The target is the Nus factor SuhB from Gammaproteobacteria. The site is largely helical, a patch of alanine, leucine, valine and phenylalanine side chains mixed with polar residues, with a loop that contributes an aspartate and a serine.

Target sequence: MTEAQRESLCDLIRQAGAHAQALRDAGLQVDKKSRQDFVSQADLAVEQQIKGWLQAHFPQEGFLGEESGFAGDEQTVWVLDPVDGTTNFILGMDYWCISLARVCQGELTLGIIYAPDRDEFFFAGRGEGAYLNGQRLTLREPDPDAVVVGMGRSSRAPASDYAQAIATLLDAGLEYRRFGAGALMLAHVAAGQLHAYYEAHMNSWDALAGMLLIEEAGGKCNAFLANEGLRRGNLVLAGCASVQPRLAALLAK

The binder is a nanobody (VHH), and its starting sequence is the first baseline: QVQLVESGGGVVQPGRSLRLSCAASGFTDPIILMGWYRQAPGKQRELVARIFTIVGSPNYADSVKGRFTISRDNSKNTMYLQMNSLKPEDTAVYYCAAVTILPGGEAELHWGQGTQVTVSS

Here is the predicted structure of the unmutated complex.
């Protein structure tokens, strides 16, 4: 991927975010009853714009999108969630994002998370570092008595499992937050606003970009791509280098 | 100057057809949605059909599904509404609408002046 192609992709992602914002705003102006339709169209529009650009510039590479599913080559795959945090987006809350990742021969090589309402553009390349709006991210280890863990609930597991995970964290003296957009919460771990993230199961389109951001910022992540994680999803345990192993010992059984 | 110009309205008998056109001109910001709305005397303006420009998928009010078809000709920057099997309750002023995206991600709604459709024996 050339520098010019990278800049063009980042510009396209910003434009796609602006389109999603405008469709949401149009739904509020035209007919509040149709708001869900406009949100559904925002998802489709973002995916179609990004997928179209990728097909034009990388016609031999595969695509895995939340809306369109898997197509094309399995060795080099672009992985997209066009709107992570859909409930937040519908409600008019600013905590949602576009998440894009690239996997090449089983290795996560690029991750982008863009939160348009927050003007937060996250970028990571394997071996290139992690960045927020062009500023390099470097994780600092937290005070072990002041650790905050981001959490998401998997619909694949009983609610009681999620409640038990919360209880386990609280009993161990850890705080938690749940903001409703897993990809963006992972990006905020990379930015140091949270110290780790746990979710019993995430789809690859929500997890991959944020996990690369965390690794390139100096954090640790579990082996998400193991056991067909690209297609099946997997557990997410990611965070600061001192916190991630502690969290794994508490929660990964 | 931004303009939406409707045409094709008229008086027809029940069961007949009409085709409405909406020509868009003067738009410098991208159009993300176009649609048809109608307003009968004493009633509120209601959605008839709309089309999202990027995905191209149409969306219809329940009252017109199966009878009306929205389409768009990108080369002429024109939107159409094919109205078949017209009923007296379809009598209304029909308005073309377009939504544009402003540089900050805000939406701006534009309306045409309307064209009268009257269905009566």
């Amino acid at each position: 991927m050339t520098e010019a192609q990278r800049e063009s992709l980042c510009d396209l992602i910003r434009q796609a975010g602006a389109h999603a914002q405008a469709l949401r705003d149009a739904g509020l102006q035209v007919d509040k009853k149709s708001r869900q339709d406009f949100v559904s169209q925002a998802d489709l529009a973002v995916e179609q714009q990004i997928k179209g650009w990728l097909q034009a510039h990388f016609p031999q590479e595969g695509f895995l999108g939340e809306e369109s599913g898997f197509a094309g080559d399995e060795q080099t795959v672009w992985v997209l969630d066009p709107v992570d945090g859909t409930t937040n987006f519908i409600l008019g809350m600013d905590y949602w994002c576009i998440s894009l990742a690239r996997v090449c021969q089983g290795e996560l090589t690029l991750g982008i998370i863009y939160a348009p309402d927050r003007d937060e553009f996250f970028f990571a390349g394997r071996g290139e570092g992690a960045y927020l709006n062009g500023q390099r991210l470097t994780l600092r280890e937290p005070d072990p008595d002041a650790v905050v863990v981001g959490m998401g609930r998997s619909s694949r597991a009983p609610a009681s499992d999620y409640a038990q995970a919360i209880a386990t964290l609280l009993d161990a003296g850890l705080e938690y937050r749940r903001f409703g957009a897993g990809a963006l919460m992972l990006a905020h771990v990379a930015a140091g606003q949270l110290h780790a993230y746990y979710e019993a199961h995430m789809n690859s389109w929500d997890a991959l970009a944020g996990m690369l951001l965390i690794e390139e910022a100096g954090g640790k992540c579990n082996a998400f791509l193991a056991n067909e994680g690209l297609r099946r999803g997997n557990l997410v345990l990611a965070g600061c280098a001192s916190v991630q192993p502690r969290l794994a010992a508490l929660l990964a059984k | 100057q931004v303009q939406l110009v409707e045409s094709g309205g008229g008086v027809v008998q029940p069961g007949r057809s009409l085709r409405l056109s909406c020509a868009a001109s003067g738009f410098t910001d991208p159009i993300i949605l176009m649609g048809w709305y109608r307003q009968a005397p004493g009633k509120q303006r209601e959605l008839v059909a709309r089309i999202f420009t990027i995905v191209g998928s149409p969306n219809y009010a329940d009252s017109v599904k199966g009878r009306f078809t929205i389409s768009r000709d990108n080369s002429k920057n024109t939107m159409y509404l094919q109205m078949n099997s017209l009923k007296p309750e379809d009598t209304a002023v029909y308005y073309c609408a377009a939504v544009t995206i402003l540089p900050g991600g805000e939406a701006e709604l534009h309306w045409g002046q309307g064209t009268q459709v009257t269905v009566s024996s």

Residues are numbered sequentially along each chain, not by an antibody scheme. Every structure and every verdict on binding here is a prediction from a modeled interface, not a measurement.

## Mutant 1: position 109

Changing leucine 109 to glutamate is predicted to be harmful. In the baseline, this CDR3 leucine rests against the target's Val30, while the mutant cannot be placed with confidence. A charged group is probably a poor partner for that nonpolar side chain, and Leu109 stays.

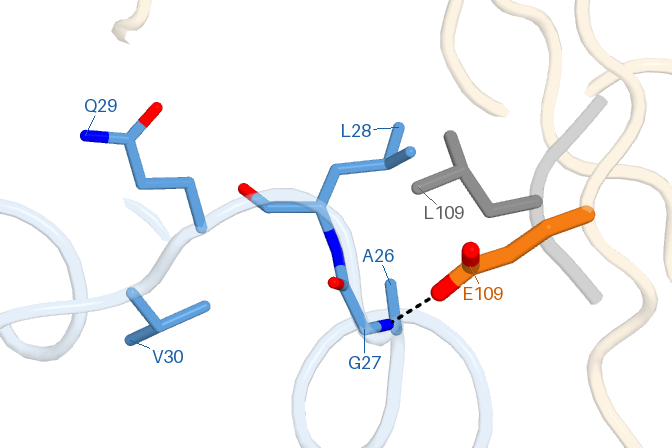
Leucine 109 (gray) to glutamate (orange), with target residues in blue, including Gln29 and Val30. The close-ups each come from a single predicted structure, whose polar contacts are dashed; the description keeps to bonds found in a majority of the models.

## Mutant 2: positions 54 and 99

Isoleucine 54 to tryptophan, together with valine 99 to tryptophan, is predicted to be very harmful. Ile54 in CDR2 lies against the target's His19, Ala45 and Gln49, and Val99 in CDR3 meets its Ala26. No reliable pose emerges for the mutant. The large rings may crowd the interface, but neither can be blamed alone, and both are dropped.

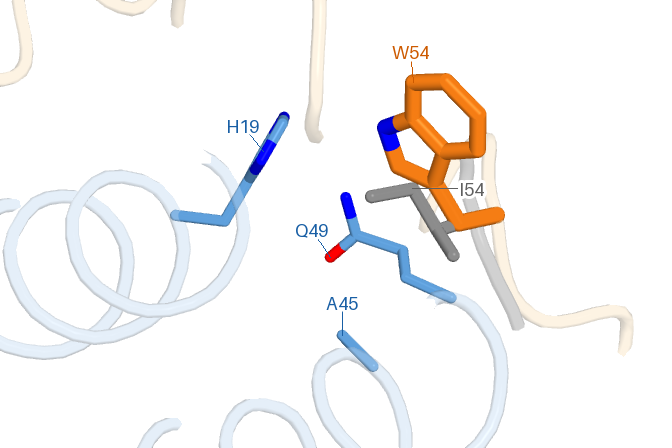
Isoleucine 54 to tryptophan, overlaid on the baseline pose beside target His19, Ala45 and Gln49.

## Mutant 3: positions 50 and 54

Pairing arginine 50 to tyrosine with isoleucine 54 to threonine is also predicted to be very harmful. Arg50 in CDR2 forms a salt bridge to the target's Asp37, hydrogen-bonds to Ser34 and leans on Phe38. The mutant's placement is uncertain. Tyrosine removes a charge and threonine offers less nonpolar surface, and either might matter. The baseline stands.

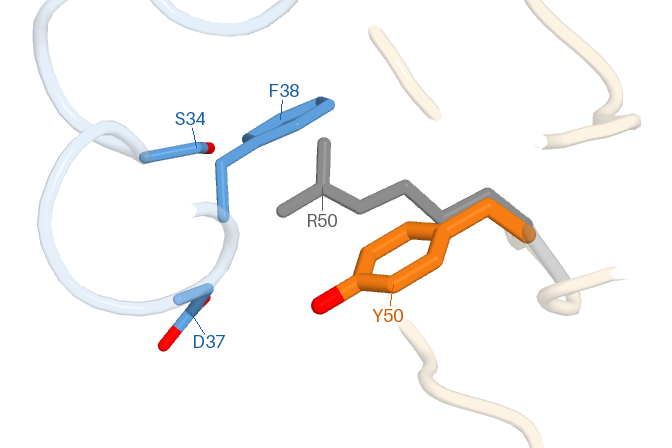
Arginine 50 to tyrosine, overlaid on the baseline pose beside target Ser34, Asp37 and Phe38.

## Mutant 4: positions 33, 57 and 106

Leucine 33 to isoleucine, serine 57 to threonine and glutamate 106 to lysine are together predicted to be very helpful. In CDR1, Leu33 contacts the target's Phe38, whereas Ile33 reaches Leu23 as well. Thr57 only grazes target Gln41, to which Ser57 makes a hydrogen bond. Lys106, like the glutamate, just brushes target Ala22 and Asp25.

Isoleucine's branching may fit the hydrophobic patch better, and lysine may relieve repulsion near Asp25, but the contributions cannot be separated. All three edits enter the baseline.

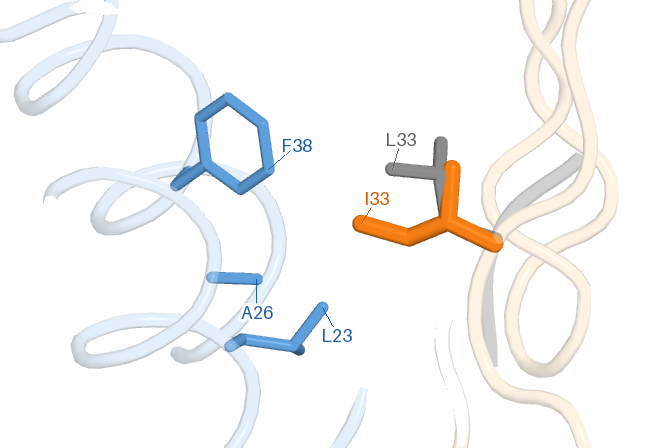
Leucine 33 to isoleucine, with target Leu23, Ala26 and Phe38.

## Mutant 5: position 99

The edit of valine 99 to leucine is predicted to be harmful. Either side chain makes only glancing contact with target Ala26, but the rest of the interface shifts. The binder's Gly105 loses its backbone hydrogen bond to target Ala22, and its Ala107 loses both packing and a backbone hydrogen bond with target Asp25.

The longer side chain may displace CDR3, at a cost not repaid by new contacts from Ile32 to target His19 and from Thr57 to target Gln41. Val99 is retained.

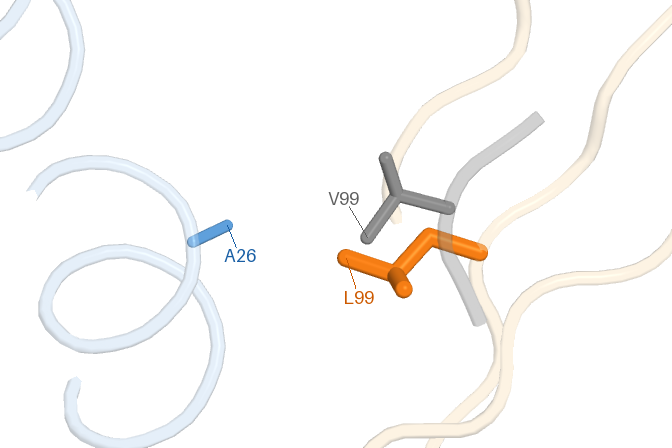
Valine 99 to leucine, with target Ala26.

## Mutant 6: positions 52, 55 and 105

This mutant combines phenylalanine 52 to isoleucine, valine 55 to glycine and glycine 105 to isoleucine, a set predicted to be very harmful. In the baseline's CDR2, Phe52 nestles against target Leu23, Phe38 and Gln41, and Val55 covers target Leu44 and Ala45. Shrinking both plausibly strips away packing, while a side chain at 105 could obstruct the backbone's approach to target Ala22. Without a dependable pose these remain inferences, and no edit is kept.

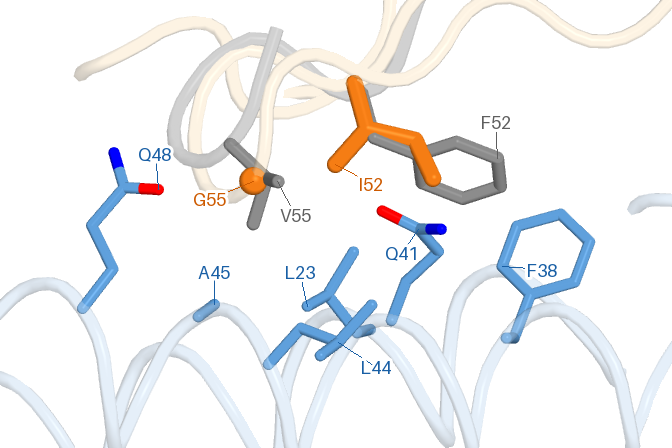
Phenylalanine 52 to isoleucine and valine 55 to glycine, overlaid on the baseline pose near target Leu23, Phe38, Gln41, Leu44 and Ala45.

## Mutant 7: positions 32 and 105

Isoleucine 32 to glutamine with glycine 105 to glutamate is predicted to be very harmful. Ile32 in CDR1 sits on the target's Ala22 and Leu23, and Gly105 bonds to the backbone of that same alanine. The mutant has no trustworthy pose, perhaps because polar groups are costly to bury on this surface. The baseline is unchanged.

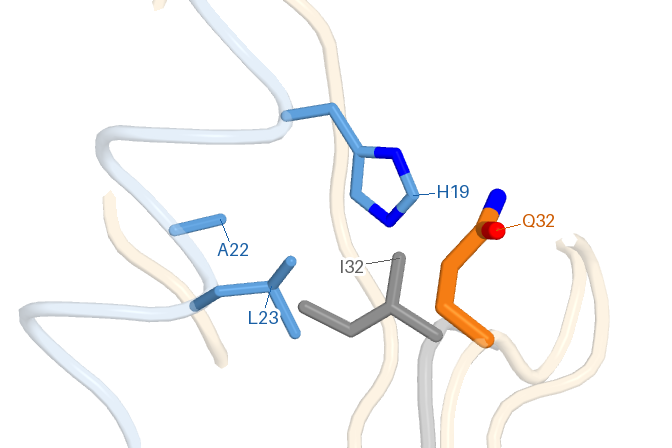
Isoleucine 32 to glutamine, with target His19, Ala22 and Leu23.

## Mutant 8: position 52

Changing phenylalanine 52 to tyrosine is predicted to be harmless, with no real gain. The ring keeps its contacts with target Leu23, Phe38 and Gln41, and adds packing and a hydrogen bond with Asp37. Target Asp31 gains a hydrogen bond from the binder's Tyr37 and a salt bridge from its Arg50, while Ala107 loses its backbone bond to target Gln29. The new polar contacts may do little more than replace bonds to water. Phe52 stays.

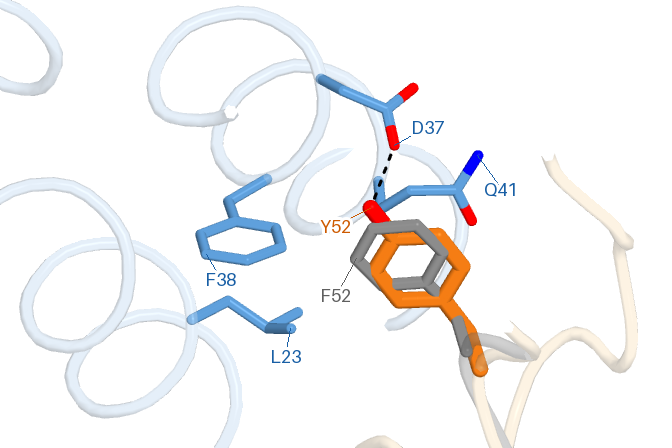
Phenylalanine 52 to tyrosine, with target Leu23, Asp37, Phe38 and Gln41.

## Mutant 9: position 54

Isoleucine 54 to phenylalanine is likewise predicted to be harmless. The ring still meets target His19 and Gln49, but the contact with Ala45 and a backbone hydrogen bond to Gln48 disappear. Meanwhile the binder's Ile32 picks up His19. The exchange appears about even, so the baseline keeps Ile54.

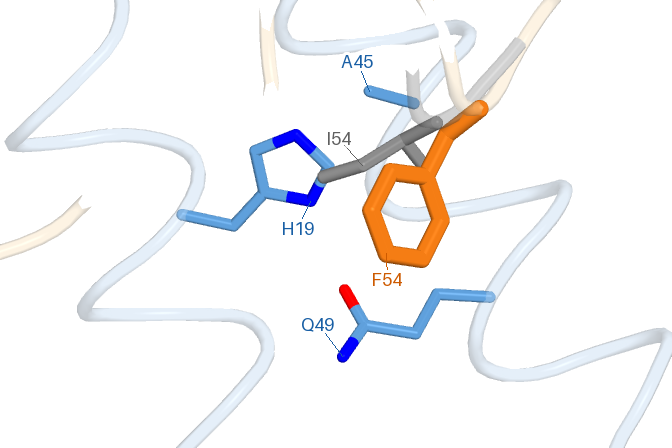
Isoleucine 54 to phenylalanine, with target His19, Ala45 and Gln49.

## Mutant 10: positions 34 and 109

Made together, methionine 34 to valine and leucine 109 to valine are predicted to be helpful. Leu109 only skims target Gln29 in the current baseline, whereas Val109 settles against both Gln29 and Val30. Position 34 in CDR1 has no stable target contact with either side chain. The closer fit at 109 is the visible change, though that does not establish it as the cause. Both edits are carried forward.

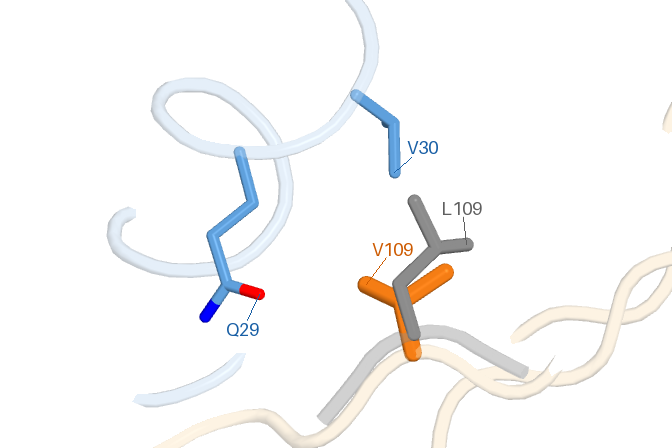
Leucine 109 to valine, with target Gln29 and Val30.

## Mutant 11: position 34

Returning valine 34 to methionine is predicted to be harmful. Neither residue holds a contact with the target, so the contacts do not explain the result. Since Val109 is still present, the comparison shows that Val34 contributes in its own right, possibly by supporting the neighboring Ile32 and Ile33 from within the nanobody. The valine remains.

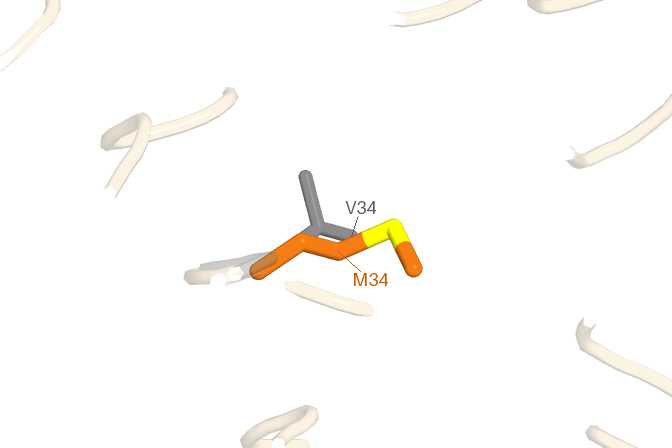
Valine 34 to methionine, with no target residue near enough to draw.

## Mutant 12: position 104

Glycine 104 to leucine is predicted to be harmless, leaving the design about level with the baseline. Both residues lie at the fringe of contact with target Gln21. The added CDR3 side chain seems to find little to grip or collide with, and it is not adopted.

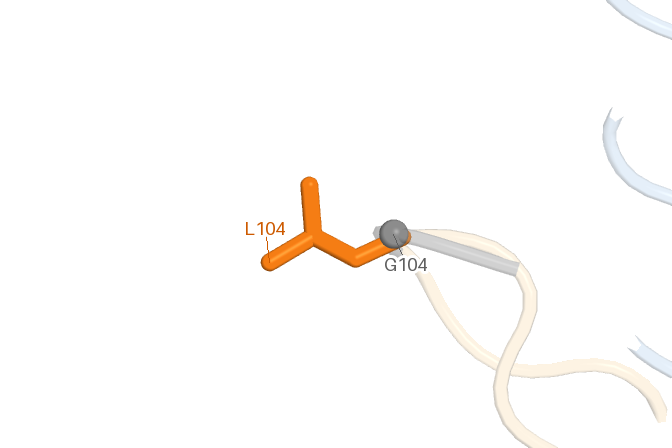
Glycine 104 to leucine, with no target residue near enough to draw.

## Mutant 13: position 50

Changing arginine 50 to glycine is predicted to be harmful. In this baseline, Arg50 forms salt bridges with target Asp31 and Asp37, hydrogen-bonds to Ser34 and touches Phe38. Glycine does none of this. The binder's Ile54 also loses its backbone bond to target Gln48, although Val99 gains packing against target Ala26 and Val109 a backbone bond to target Gln29. The cost could come from lost contacts or from a more flexible CDR2 backbone. Arg50 is kept.

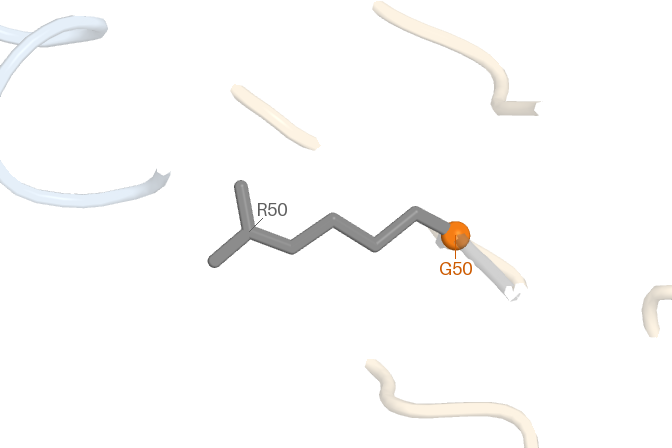
Arginine 50 to glycine, with the baseline binder overlaid on the mutant's pose and no target residue near enough to draw.

## Mutant 14: positions 52, 99 and 101

Phenylalanine 52 to asparagine, valine 99 to lysine and isoleucine 101 to glutamine are jointly predicted to be very harmful. In the baseline, Phe52 covers the target's Leu23 and Phe38, Val99 lies near its Ala26, and Ile101 rests on its Ala18, His19 and Ala22. The mutant cannot be positioned reliably. Each edit puts a polar or charged group by a largely nonpolar surface, a likely cause, and all are discarded.

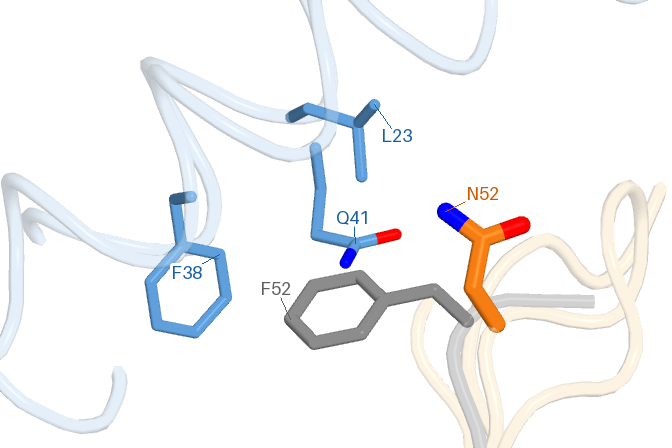
Phenylalanine 52 to asparagine, overlaid on the baseline pose beside target Leu23, Phe38 and Gln41.

## Mutant 15: position 50

The edit of arginine 50 to valine is predicted to be harmless. Like glycine, valine gives up the contacts with target Asp31, Ser34, Asp37 and Phe38, yet here the design holds its rank. Lost salt bridges are therefore an unlikely explanation on their own for the glycine result. More plausibly, the position benefits from a side chain that steadies the local fold. With nothing gained, the baseline retains arginine.

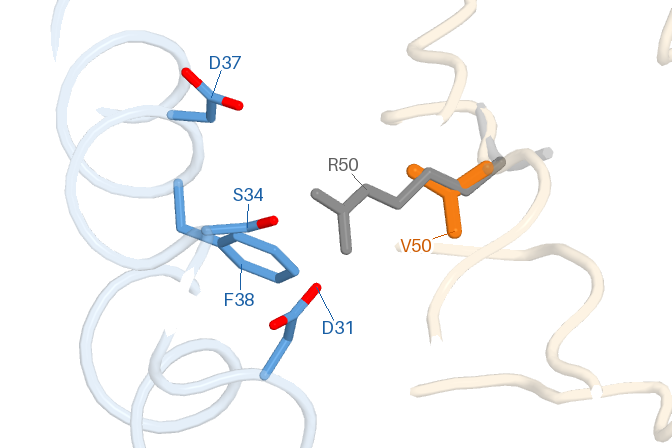
Arginine 50 to valine, with target Asp31, Ser34, Asp37 and Phe38.

## Mutant 16: position 101

Isoleucine 101 to proline is predicted to be helpful. Proline keeps the contact with target Ala22 but gives up Ala18 and His19. The binder's Ile32 now reaches His19, and its Lys106 lies against target Asp25. The salt bridge from Arg50 to target Asp37 is lost, as is the backbone bond from Gly105 to Ala22. These exchanges do not clearly explain the gain, but proline may stiffen CDR3 in a suitable shape. The edit is kept.

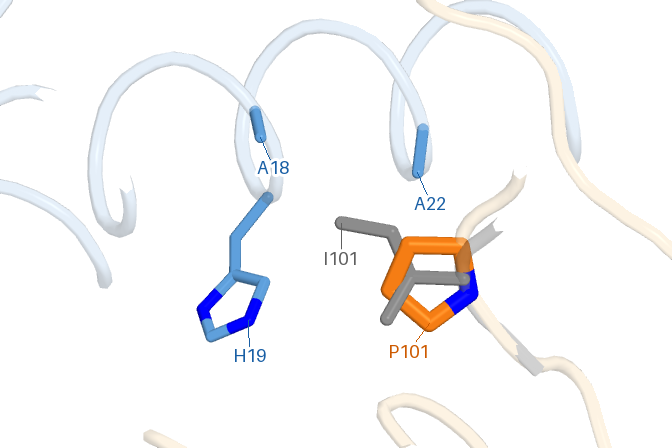
Isoleucine 101 to proline, with target Ala18, His19 and Ala22.

## The resulting design

Mutant 16 is the best overall, with a confidently modeled interface and much better predicted binding than the start. It carries Ile33, Val34, Thr57, Pro101, Lys106 and Val109.

Final sequence: QVQLVESGGGVVQPGRSLRLSCAASGFTDPIIIVGWYRQAPGKQRELVARIFTIVGTPNYADSVKGRFTISRDNSKNTMYLQMNSLKPEDTAVYYCAAVTPLPGGKAEVHWGQGTQVTVSS

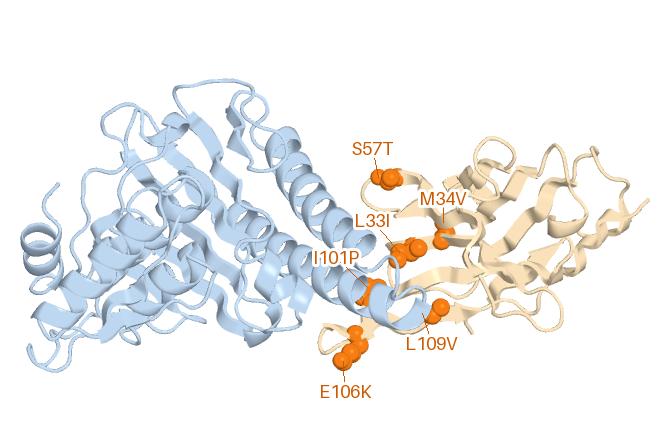
The final complex, with the target pale blue, the binder pale orange and side chains that differ from the start as orange spheres.

The predictions favor a binder that covers this site with nonpolar side chains. Its Ile32, Ile33 and an aromatic ring at 52, either phenylalanine or tyrosine, occupy the patch around target Ala22, Leu23 and Phe38. Isoleucine or phenylalanine at 54 meets target His19 and Gln49, with Val55 on target Leu44 and Ala45. In CDR3, compact residues are favored: valine over leucine at 99 and proline over isoleucine at 101. Ala107 supplies backbone hydrogen bonds to target Asp25 and Gln29, and Val109 covers target Val30.

Support from within the nanobody also appears to count. The predictions prefer valine to methionine at 34, and arginine or valine to glycine at 50, while extra salt bridges and hydrogen bonds bring no assured gain. They disfavor glutamate at 109, paired tryptophans at 54 and 99, and combinations that shrink the hydrophobic contact residues or make them polar.